Client: Which surface of the target does this binder cover? The target is a protein-disulfide reductase DsbD domain-containing protein from Nevskia, and the binder is a 63-residue minibinder.
The target sequence, possibly one domain of the full protein: MNRLRSLLLPLSGLALALMASAPAAALDFGRKVNGADDLLSADQAFKLVSAIRSADGIHLNWAIEPGYYLYRQRFHVEPVVVGEGAGAAALAALKLPKGESKHDEHFGDVEIYKTQVEAVLPLARGAAAPTQLKVRWQGCAEAGVCYPPVTRVVDVIAAP
The starting binder sequence: GEEFEFSEEELALLERFRPRYEEFFEEPEGERFYRQLGMTREEYFRLMFRINKPEYEEELRRQ

Here is the predicted structure of the unmutated complex.
Amino acid sequence: MNRLRSLLLPLSGLALALMASAPAAALDFGRKVNGADDLLSADQAFKLVSAIRSADGIHLNWAIEPGYYLYRQRFHVEPVVVGEGAGAAALAALKLPKGESKHDEHFGDVEIYKTQVEAVLPLARGAAAPTQLKVRWQGCAEAGVCYPPVTRVVDVIAAP
Amino acid sequence: GEEFEFSEEELALLERFRPRYEEFFEEPEGERFYRQLGMTREEYFRLMFRINKPEYEEELRRQ
């Protein structure tokens, strides 16, 4: 029986090793911290996946894990002063789509995003742009745990 | 019974990130984040540190 599907055979060794590693590690930490095993880290839950300069501005995209959401009102962007000739240009307001309305115990009436969101930092065609941005966002698990804000410095990639 | 087991190295790392959380808690809405969970500020901070620890470790390695 030369089942080269058995080259999927890494199955036995793989499954055994992964199972042994995962349970032991999760068991040690999870048993000592109630509820923490159920929560993703902020970087796992909210991923800024791209920052791309196009003709109309810089497009920022987030992927948002199921069971999590981002607050529309908590996005913030500022330039990192690198490679600019005469100080940072004033940035236009970050342009965000309408979100889902929510009554929130933390912030009252807000808008949220699930699954994905794109924000646009408008820039005139051909205008100088920062090569890096300092970007801030904030979100929660739907289970009721809200994370502190995340701030990241990201590179702006030119569109082809 | 220890609910949070932090080594001396982990406690040192935790202290590096405390000012970031203190800044957040001083924002007008910041206190709601731990009070709504029935937690103290310290309990919330330690929970969030535990959850995000791998990323905080990586952040310091890059410096």
């Amino acid at each position: 029986m030369n089942r080269l599907r058995s080259l999927l055979l890494p199955l036995s060794g793989l499954a055994l090793a992964l199972m042994a590693s995962a349970p032991a590690a999760a068991l040690d930490f999870g048993r000592k911290v109630n509820g923490a095993d159920d929560l993703l880290s902020a970087d796992q839950a909210f991923k800024l996946v791209s920052a791309i300069r196009s003709a109309d501005g810089i497009h920022l995209n987030w992927a948002i894990e199921p069971g999590y959401y981002l607050y529309r009102q908590r996005f913030h962007v500022e330039p990192v002063v690198v490679g600019e000739g005469a100080g940072a240009a004033a940035l236009a307001a970050l342009k965000l789509p309408k979100g889902e309305s929510k009554h929130d115990e933390h912030f009252g009436d807000v808008e949220i995003y699930k699954t994905q969101v794109e924000a646009v930092l408008p820039l005139a065609r051909g205008a100088a742009a920062p090569t890096q941005l300092k970007v801030r966002w904030q979100g929660c698990a739907e289970a009721g745990v809200c994370y502190p804000p995340v701030t990241r410095v990201v590179d702006v990639i030119a569109a082809p | 019974g220890e609910e949070f087991e932090f080594s001396e190295e982990e406690l040192a790392l935790l202290e590096r990130f405390r000012p970031r959380y203190e800044e957040f808690f001083e924002e007008p809405e910041g206190e709601r984040f731990y009070r709504q969970l029935g937690m103290t500020r310290e309990e919330y901070f330690r929970l969030m540190f535990r959850i995000n620890k791998p990323e905080y470790e990586e952040e310091l390695r890059r410096q």

Consultant: It covers a largely greasy surface with polar and charged edges. On one side are the target's Val33 and Ala36, in a helix, and the loop residues Leu39 and Ser41, followed by Ala42 and Asp43. On the other are His106, Phe107, Gln138, Val145 and Cys146, running into Tyr147, Pro148 and Pro149. The target's Arg74 and Arg136 add positive charge.

The binder meets this with three helices. Tyr21 and Phe24 in helix 1 lie against the prolines, with Phe33 and Leu37 in helix 2 over the Phe107 to Cys146 region. In helix 3, Leu47 and Ile51 cover the greasy helix and loop, while Asn52 and Glu55 hydrogen-bond near Ala42 and Asp43. Glu27 and Glu29 form salt bridges with Arg136 and Arg74.

Client: How firm is any of this?

Consultant: The structures and the effects on binding are all computed by a prediction model; none is measured, so treat them as reasonable guesses.

Client: Take helix 3 first. Would p.Leu47Phe leave the binder binding the target any differently from the starting design?

Consultant: Yes, more strongly, by prediction, so Phe47 is carried forward. Leu47 touches the target's Val33 and Ala36; Phe47 sits against Leu39 instead, and the whole pose shifts. Phe33 loses Tyr147, and the binder's Arg20 ends up near the target's Arg152, a like charge. The contact changes alone don't account for the gain, but a larger greasy side chain plausibly suits this greasy patch.

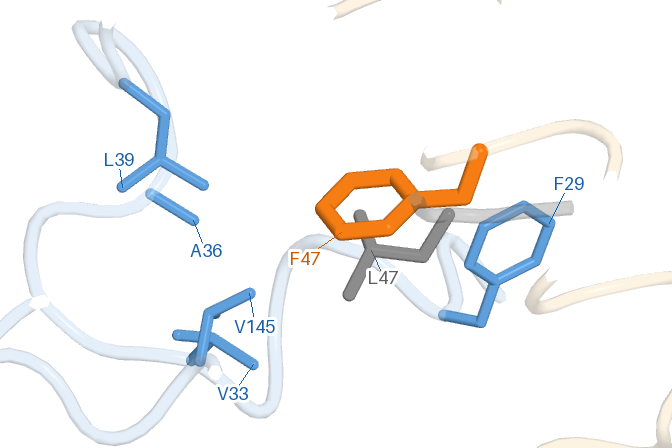
The old side chain (gray) and the new one (orange) for p.Leu47Phe, with the target's Phe29, Val33, Ala36, Leu39 and Val145 in blue. Each close-up shows one of several predicted models, with close polar atoms joined by dashes; the discussion ignores those that don't recur across predictions.

Client: In helix 2, does p.Phe33Leu + p.Gln36Leu disrupt the binder's association with the target?

Consultant: Yes, association is predicted to be badly disrupted, and the best design so far stays as it is. Phe33 covers the target's Phe107, Gln138 and Cys146, whereas Leu33 keeps only Cys146. Leu36 still touches His106 and adds Glu105. Losing the aromatic ring at 33 is a likely cause, but the two mutations aren't separated here.

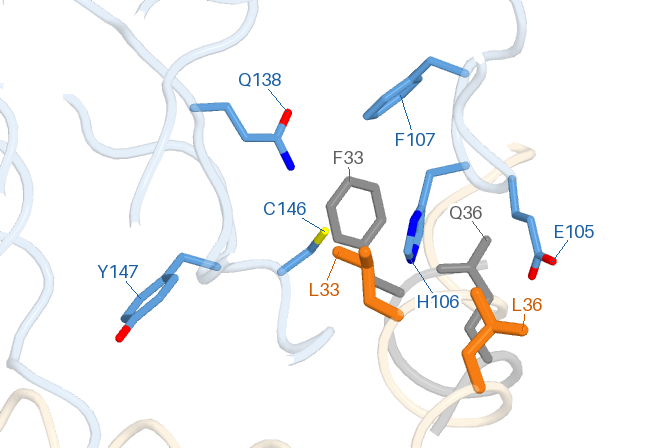
p.Phe33Leu + p.Gln36Leu beside the target's Glu105, His106, Phe107, Gln138, Cys146 and Tyr147.

Client: Would you expect p.Phe33Tyr + p.Asn52Phe, spanning helices 2 and 3, to destabilise the binder–target complex?

Consultant: Yes, the complex is likely destabilised, and by a lot. The model finds no binding arrangement it trusts for this variant, so there are no new contacts to read. What is at stake is Phe33's aromatic contact and the hydrogen bond from Asn52's side chain to the backbone of the target's Ala42. Phenylalanine's side chain can't make that bond, which may matter, but the pair leaves the blame open.

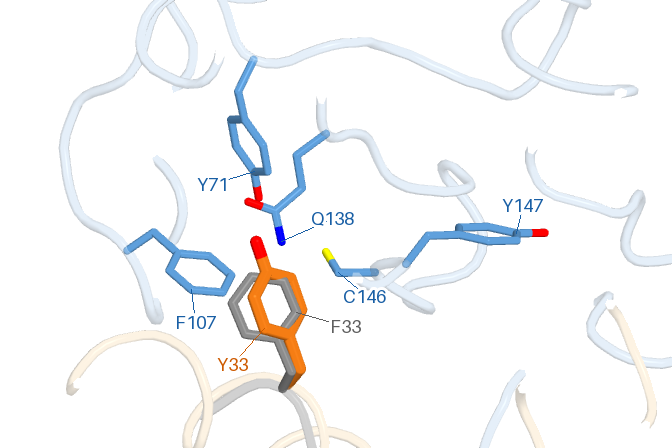
p.Phe33Tyr, laid onto the earlier design's pose, near the target's Tyr71, Phe107, Gln138, Cys146 and Tyr147.

Client: Does p.Arg32Lys + p.Ile51Val, again across helices 2 and 3, sacrifice binding strength?

Consultant: No, predicted strength improves, and both mutations are carried forward. Arg32 rests on the target's His106; Lys32 does too, while also reaching Phe107 and hydrogen-bonding to His106's backbone. Ile51 touches Leu39, and the smaller Val51 meets Ala36, Leu39 and Tyr147. The pose shifts as well, bringing Phe4 against Val33 and Arg50 against Ala36. The extra contacts fit the gain, but neither mutation can claim it alone.

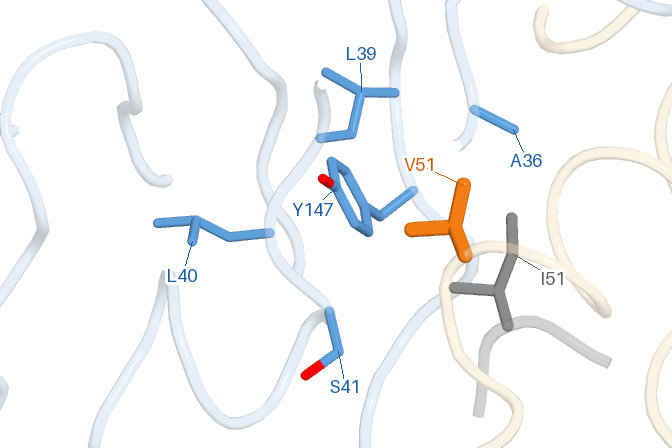
p.Ile51Val among the target's Ala36, Leu39, Leu40, Ser41 and Tyr147.

Client: At the binder's N-terminal loop, would p.Glu2Ile + p.Phe4Leu leave it binding any differently from the best design so far?

Consultant: No, essentially no differently, according to the model, so neither is adopted. Glu2 has no steady contact, and Ile2 only grazes the target's Asp28. Phe4 lies against the target's Lys32, Val33 and Ala36, while Leu4 just brushes Val33. Contact is lost without a predicted penalty, which suggests that this loop contributes little.

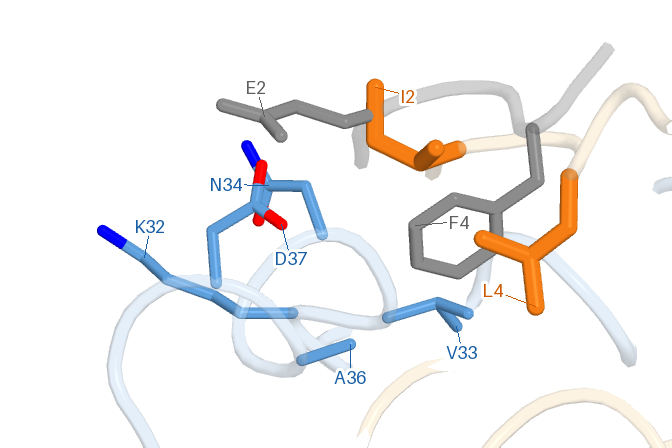
p.Glu2Ile + p.Phe4Leu near the target's Lys32, Val33, Asn34, Ala36 and Asp37.

Client: Between those two positions, does p.Glu3Lys disrupt the association?

Consultant: No, association is predicted to be unaffected, and the best design so far stands. Glu3 touches the target's Gly30 and Lys32; Lys3 has no steady contact. Reversing the charge beside a target lysine could have been costly, but the new side chain seems simply to stay clear of the surface.

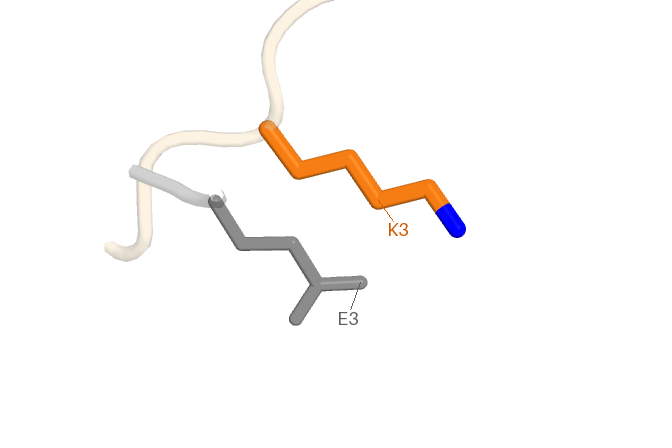
p.Glu3Lys, with the old binder laid onto the new pose; no target residue is close enough to be drawn.

Client: Would you expect p.Phe33Tyr by itself to destabilise the complex?

Consultant: No, complex stability likely stays the same, and Phe33 is kept for now. Tyr33 still covers the target's Phe107, Gln138 and Cys146, adds contact with His106, and hydrogen-bonds to His106 and Gln138. It keeps the aromatic ring, which probably explains why it is tolerated. This also shifts suspicion for the earlier Tyr33 and Phe52 failure towards Phe52, or towards the combination.

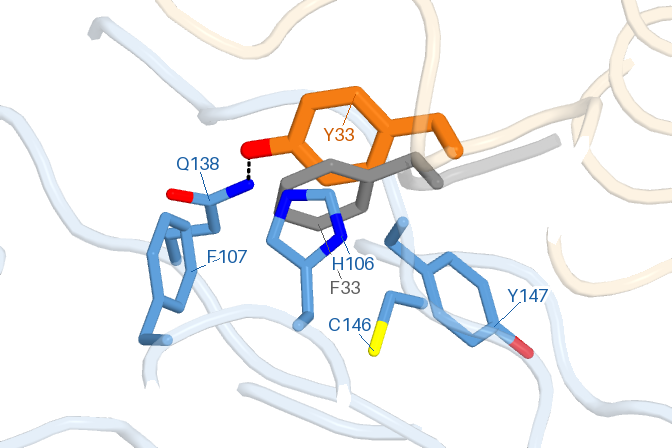
p.Phe33Tyr against the target's His106, Phe107, Gln138, Cys146 and Tyr147.

Client: Does p.Phe33Lys + p.Glu55Gln, in helices 2 and 3, sacrifice binding strength?

Consultant: Yes, a great deal of strength is predicted to be sacrificed, and neither mutation is kept. No trustworthy pose emerges, so the new contacts are unknown. The old Phe33 covers Phe107, Gln138 and Cys146, while Glu55 hydrogen-bonds to Ser41 and to the backbone of Ala42 and Asp43. A charged, non-aromatic lysine is a poor match for what Phe33 covers, a likely reason, though this variant doesn't isolate it.

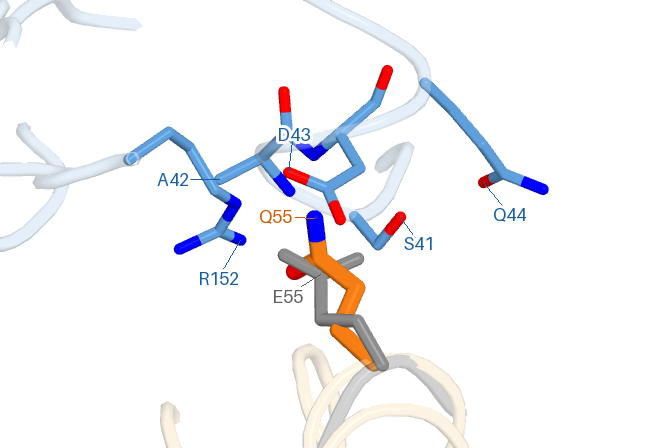
p.Glu55Gln, laid onto the earlier design's pose, near the target's Ser41, Ala42, Asp43, Gln44 and Arg152.

Client: Would p.Glu2Arg + p.Phe24Leu, in the N-terminal loop and helix 1, bind the target any differently?

Consultant: Yes, much more weakly, by prediction, so the best design so far is unchanged. Position 2 has no steady contact before or after. Leu24 still touches the target's Pro148 and Pro149, as Phe24 does, but the pose shifts and Phe33 loses Phe107. Losing the aromatic ring at 24 may contribute, yet the contacts don't fully explain so large a drop.

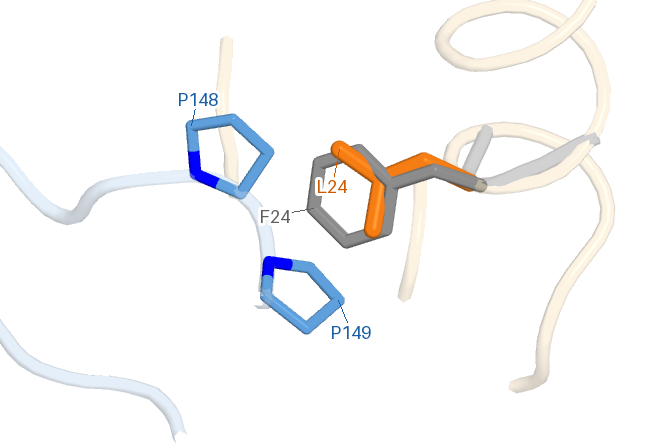
p.Phe24Leu at the target's Pro148 and Pro149, with the old binder laid onto the new pose.

Client: Does p.Glu29Thr + p.Glu43Thr, in a loop and at helix 3, disrupt the association?

Consultant: Yes, association is predicted to be disrupted, plainly though not drastically, and both glutamates stay. Glu29 lightly touches the target's Arg74, His106 and Phe107; Thr29 loses Arg74. Position 43 has no steady contact either way. Removing a negative charge near an arginine is a plausible cause, but the double change leaves it unproven.

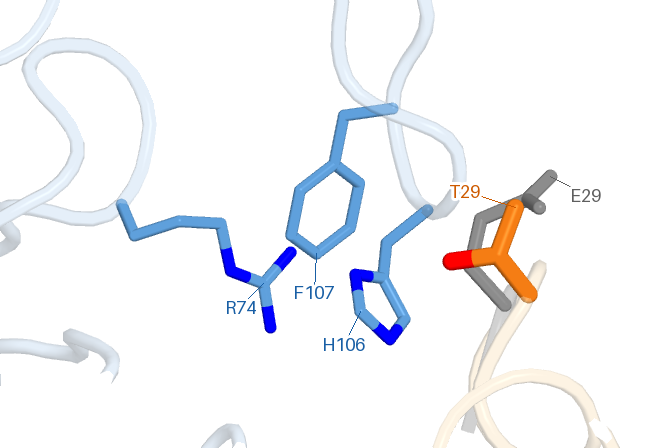
p.Glu29Thr near the target's Arg74, His106 and Phe107.

Client: Back in the N-terminal loop, would p.Glu2Gln + p.Glu3Gln destabilise the complex?

Consultant: No, complex stability is expected to stay the same, and the mutations aren't adopted. Gln2 makes no steady contact, like Glu2, and Gln3 gives up Glu3's contact with the target's Gly30 and Lys32. Dropping two negative charges here appears to cost nothing, again suggesting that the loop matters little.

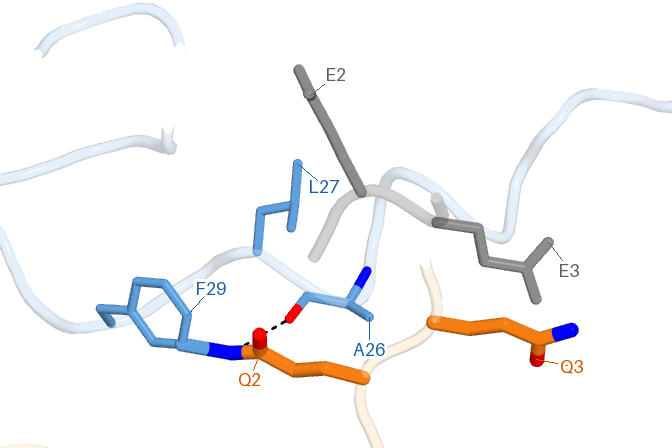
p.Glu2Gln + p.Glu3Gln near the target's Ala26, Leu27 and Phe29, with the old binder laid onto the new pose.

Client: Does p.Phe47His + p.Glu55Ile, both in helix 3, sacrifice strength?

Consultant: Yes, and heavily, in the model's estimate; the best design so far keeps Phe47 and Glu55. By now Phe47 touches the target's Val33, Gly35, Ala36, Leu39 and Val145, whereas His47 only skims Leu39. Ile55 still rests on Ala42 and Asp43 but loses every hydrogen bond. The more polar histidine probably suits the greasy patch poorly, and Ile55 may add to the damage.

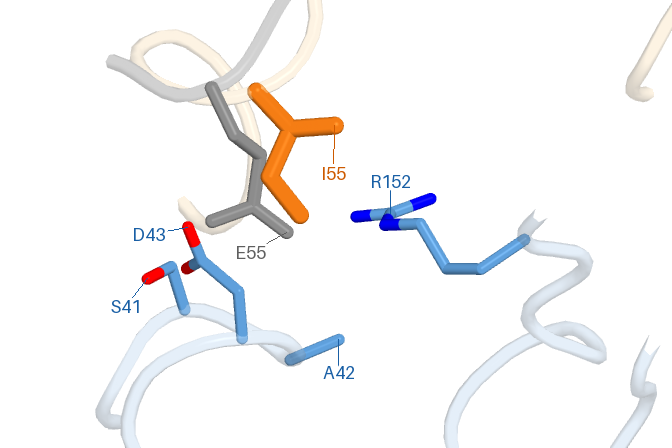
p.Glu55Ile near the target's Ser41, Ala42, Asp43 and Arg152.

Client: Would p.Glu55Gln alone leave the binder binding any differently?

Consultant: No, essentially no differently, by prediction, so Glu55 stays. Gln55 loses the hydrogen bond to the target's Ser41 but keeps those to the backbone of Ala42 and Asp43. It also removes a negative charge close to Asp43, which may offset the lost bond. In hindsight, the collapse of the Lys33 and Gln55 variant points more towards Lys33.

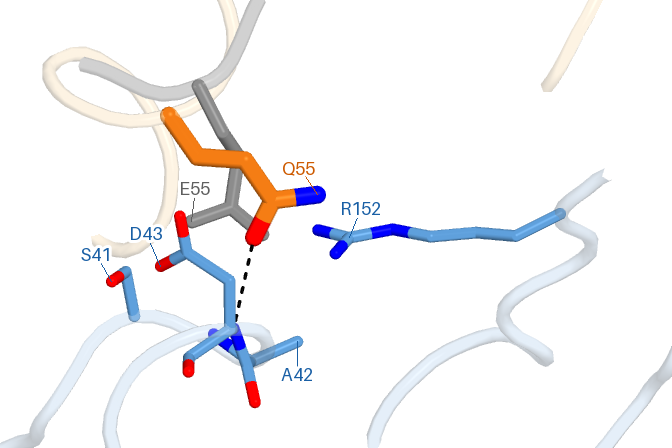
p.Glu55Gln near the target's Ser41, Ala42, Asp43 and Arg152.

Client: Does p.Lys32Glu + p.Glu43Asp, in helices 2 and 3, disrupt the association?

Consultant: Yes, association is predicted to be disrupted, by a clear margin, and neither mutation is kept. The binder's Lys32 hydrogen-bonds to the backbone of the target's His106 and touches Phe107. Glu32 keeps only its contact with His106. Position 43 remains without steady contact, so the lost bond at 32 is the likelier cause, though not an isolated one.

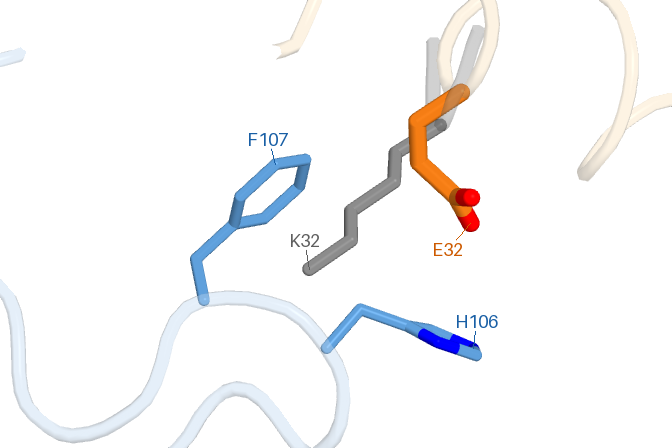
p.Lys32Glu at the target's His106 and Phe107.

Client: Would p.Glu2Tyr + p.Phe4Tyr, in the N-terminal loop, destabilise the complex?

Consultant: No, stability likely stays the same, and the best design so far is retained. Tyr2 finds no steady contact, and Tyr4 gives up all of Phe4's contacts with the target's Lys32, Val33 and Ala36. That loss carries no predicted cost, so Phe4 looks dispensable.

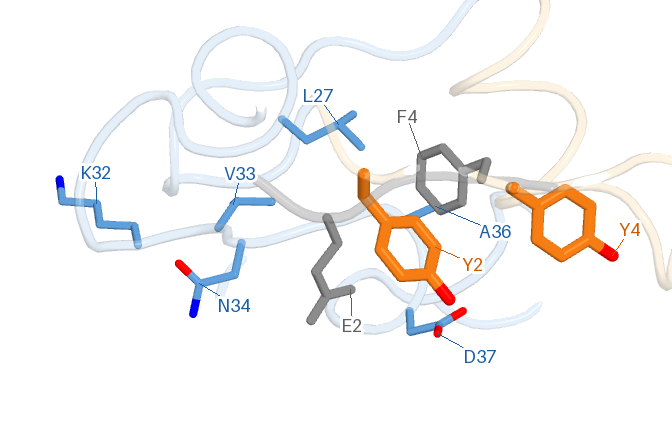
p.Glu2Tyr + p.Phe4Tyr near the target's Leu27, Lys32, Val33, Asn34, Ala36 and Asp37.

Client: Does p.Phe33Tyr + p.Glu55Asp, in helices 2 and 3, sacrifice strength?

Consultant: No, predicted strength improves, and both mutations are carried forward. Tyr33 covers the target's His106, Phe107, Gln138 and Cys146 and hydrogen-bonds to Gln138. Asp55 keeps all of Glu55's contacts, including the hydrogen bonds to Ser41 and the backbone of Ala42 and Asp43. Tyr33 alone makes no real difference, so the gain comes from Asp55 or from the pairing; the contacts don't say why.

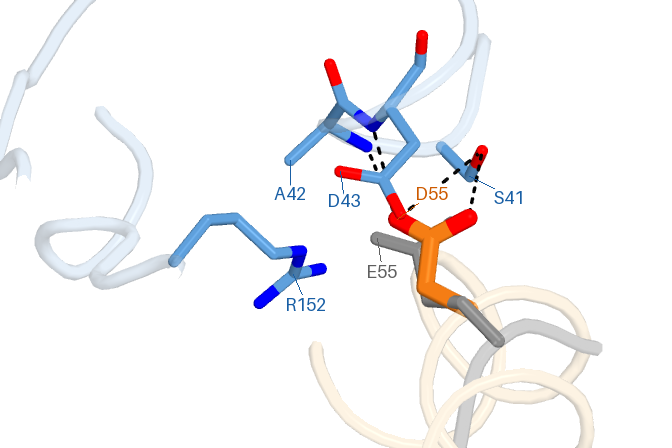
p.Glu55Asp near the target's Ser41, Ala42, Asp43 and Arg152.

Client: Would p.Lys32Asp + p.Asn52Gly, again in helices 2 and 3, bind any differently from that?

Consultant: Yes, more weakly, by prediction, so Lys32 and Asn52 remain. Asp32 loses the hydrogen bond to the backbone of the target's His106 and hardly reaches that residue. Gly52, with no side chain to offer, loses the bond to Ala42's backbone and merely grazes Ser41. Two lost hydrogen bonds are a reasonable explanation, but their shares can't be divided.

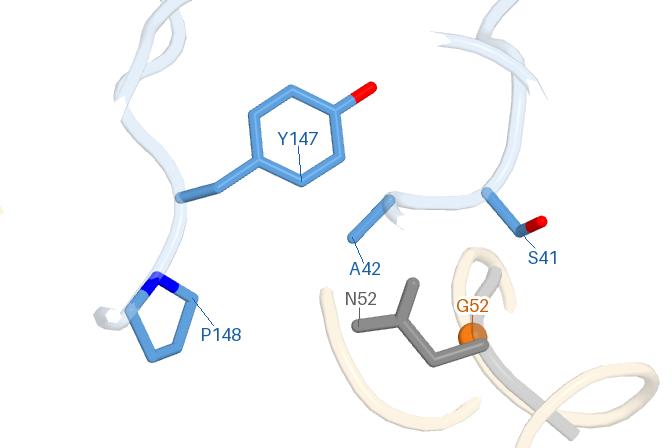
p.Asn52Gly near the target's Ser41, Ala42, Tyr147 and Pro148.

Client: Which design comes out best overall?

Consultant: The one carrying p.Arg32Lys + p.Phe33Tyr + p.Leu47Phe + p.Ile51Val + p.Glu55Asp. It is predicted to bind far more strongly than the starting design, with a confidently modelled interface.
The final binder sequence: GEEFEFSEEELALLERFRPRYEEFFEEPEGEKYYRQLGMTREEYFRFMFRVNKPDYEEELRRQ

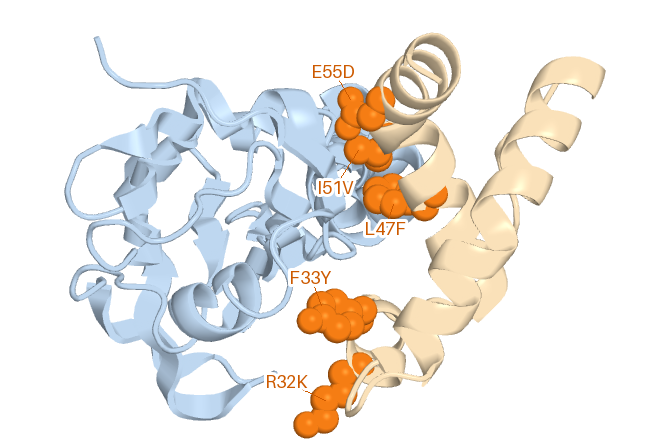
The whole final complex, with the target pale blue, the binder pale orange, and the side chains that differ from the start as orange spheres.

Client: What does this target want from a binder?

Consultant: The predictions favor a greasy, aromatic core framed by well-placed polar groups. Position 47 wants a bulky greasy side chain: phenylalanine improves on leucine, while histidine appears only in a failing pair. Position 33 wants an aromatic ring over the target's Phe107, Gln138 and Cys146. Phenylalanine and tyrosine both serve, but leucine and lysine occur in variants that fail badly. Phe24, against the prolines, is best left alone, though its one replacement came with another mutation.

Around that core, position 32 favors a basic residue near His106; both acidic replacements come in pairs with predicted losses in binding. Valine at 51 suits the greasy surface near Ala36 and Leu39, but its benefit isn't separated from that of Lys32. Asn52 seems worth keeping for its hydrogen bond to Ala42's backbone, since both variants that replace it are predicted to do worse. Position 55 wants a side chain that can hydrogen-bond: glutamine matches glutamate, aspartate belongs to an improving pair, and greasy isoleucine is suspect. Glu29, near Arg74, probably deserves its negative charge.

Positions 2 to 4 tolerate most changes, so they offer little leverage. Tyr21, Glu27, Leu37, Tyr44 and Met48 also touch the target, but without variants there, their importance remains open. Above all, the predictions advise against a charged or non-aromatic side chain at position 33, and against giving up the hydrogen bonds that positions 32 and 52 make at the edges.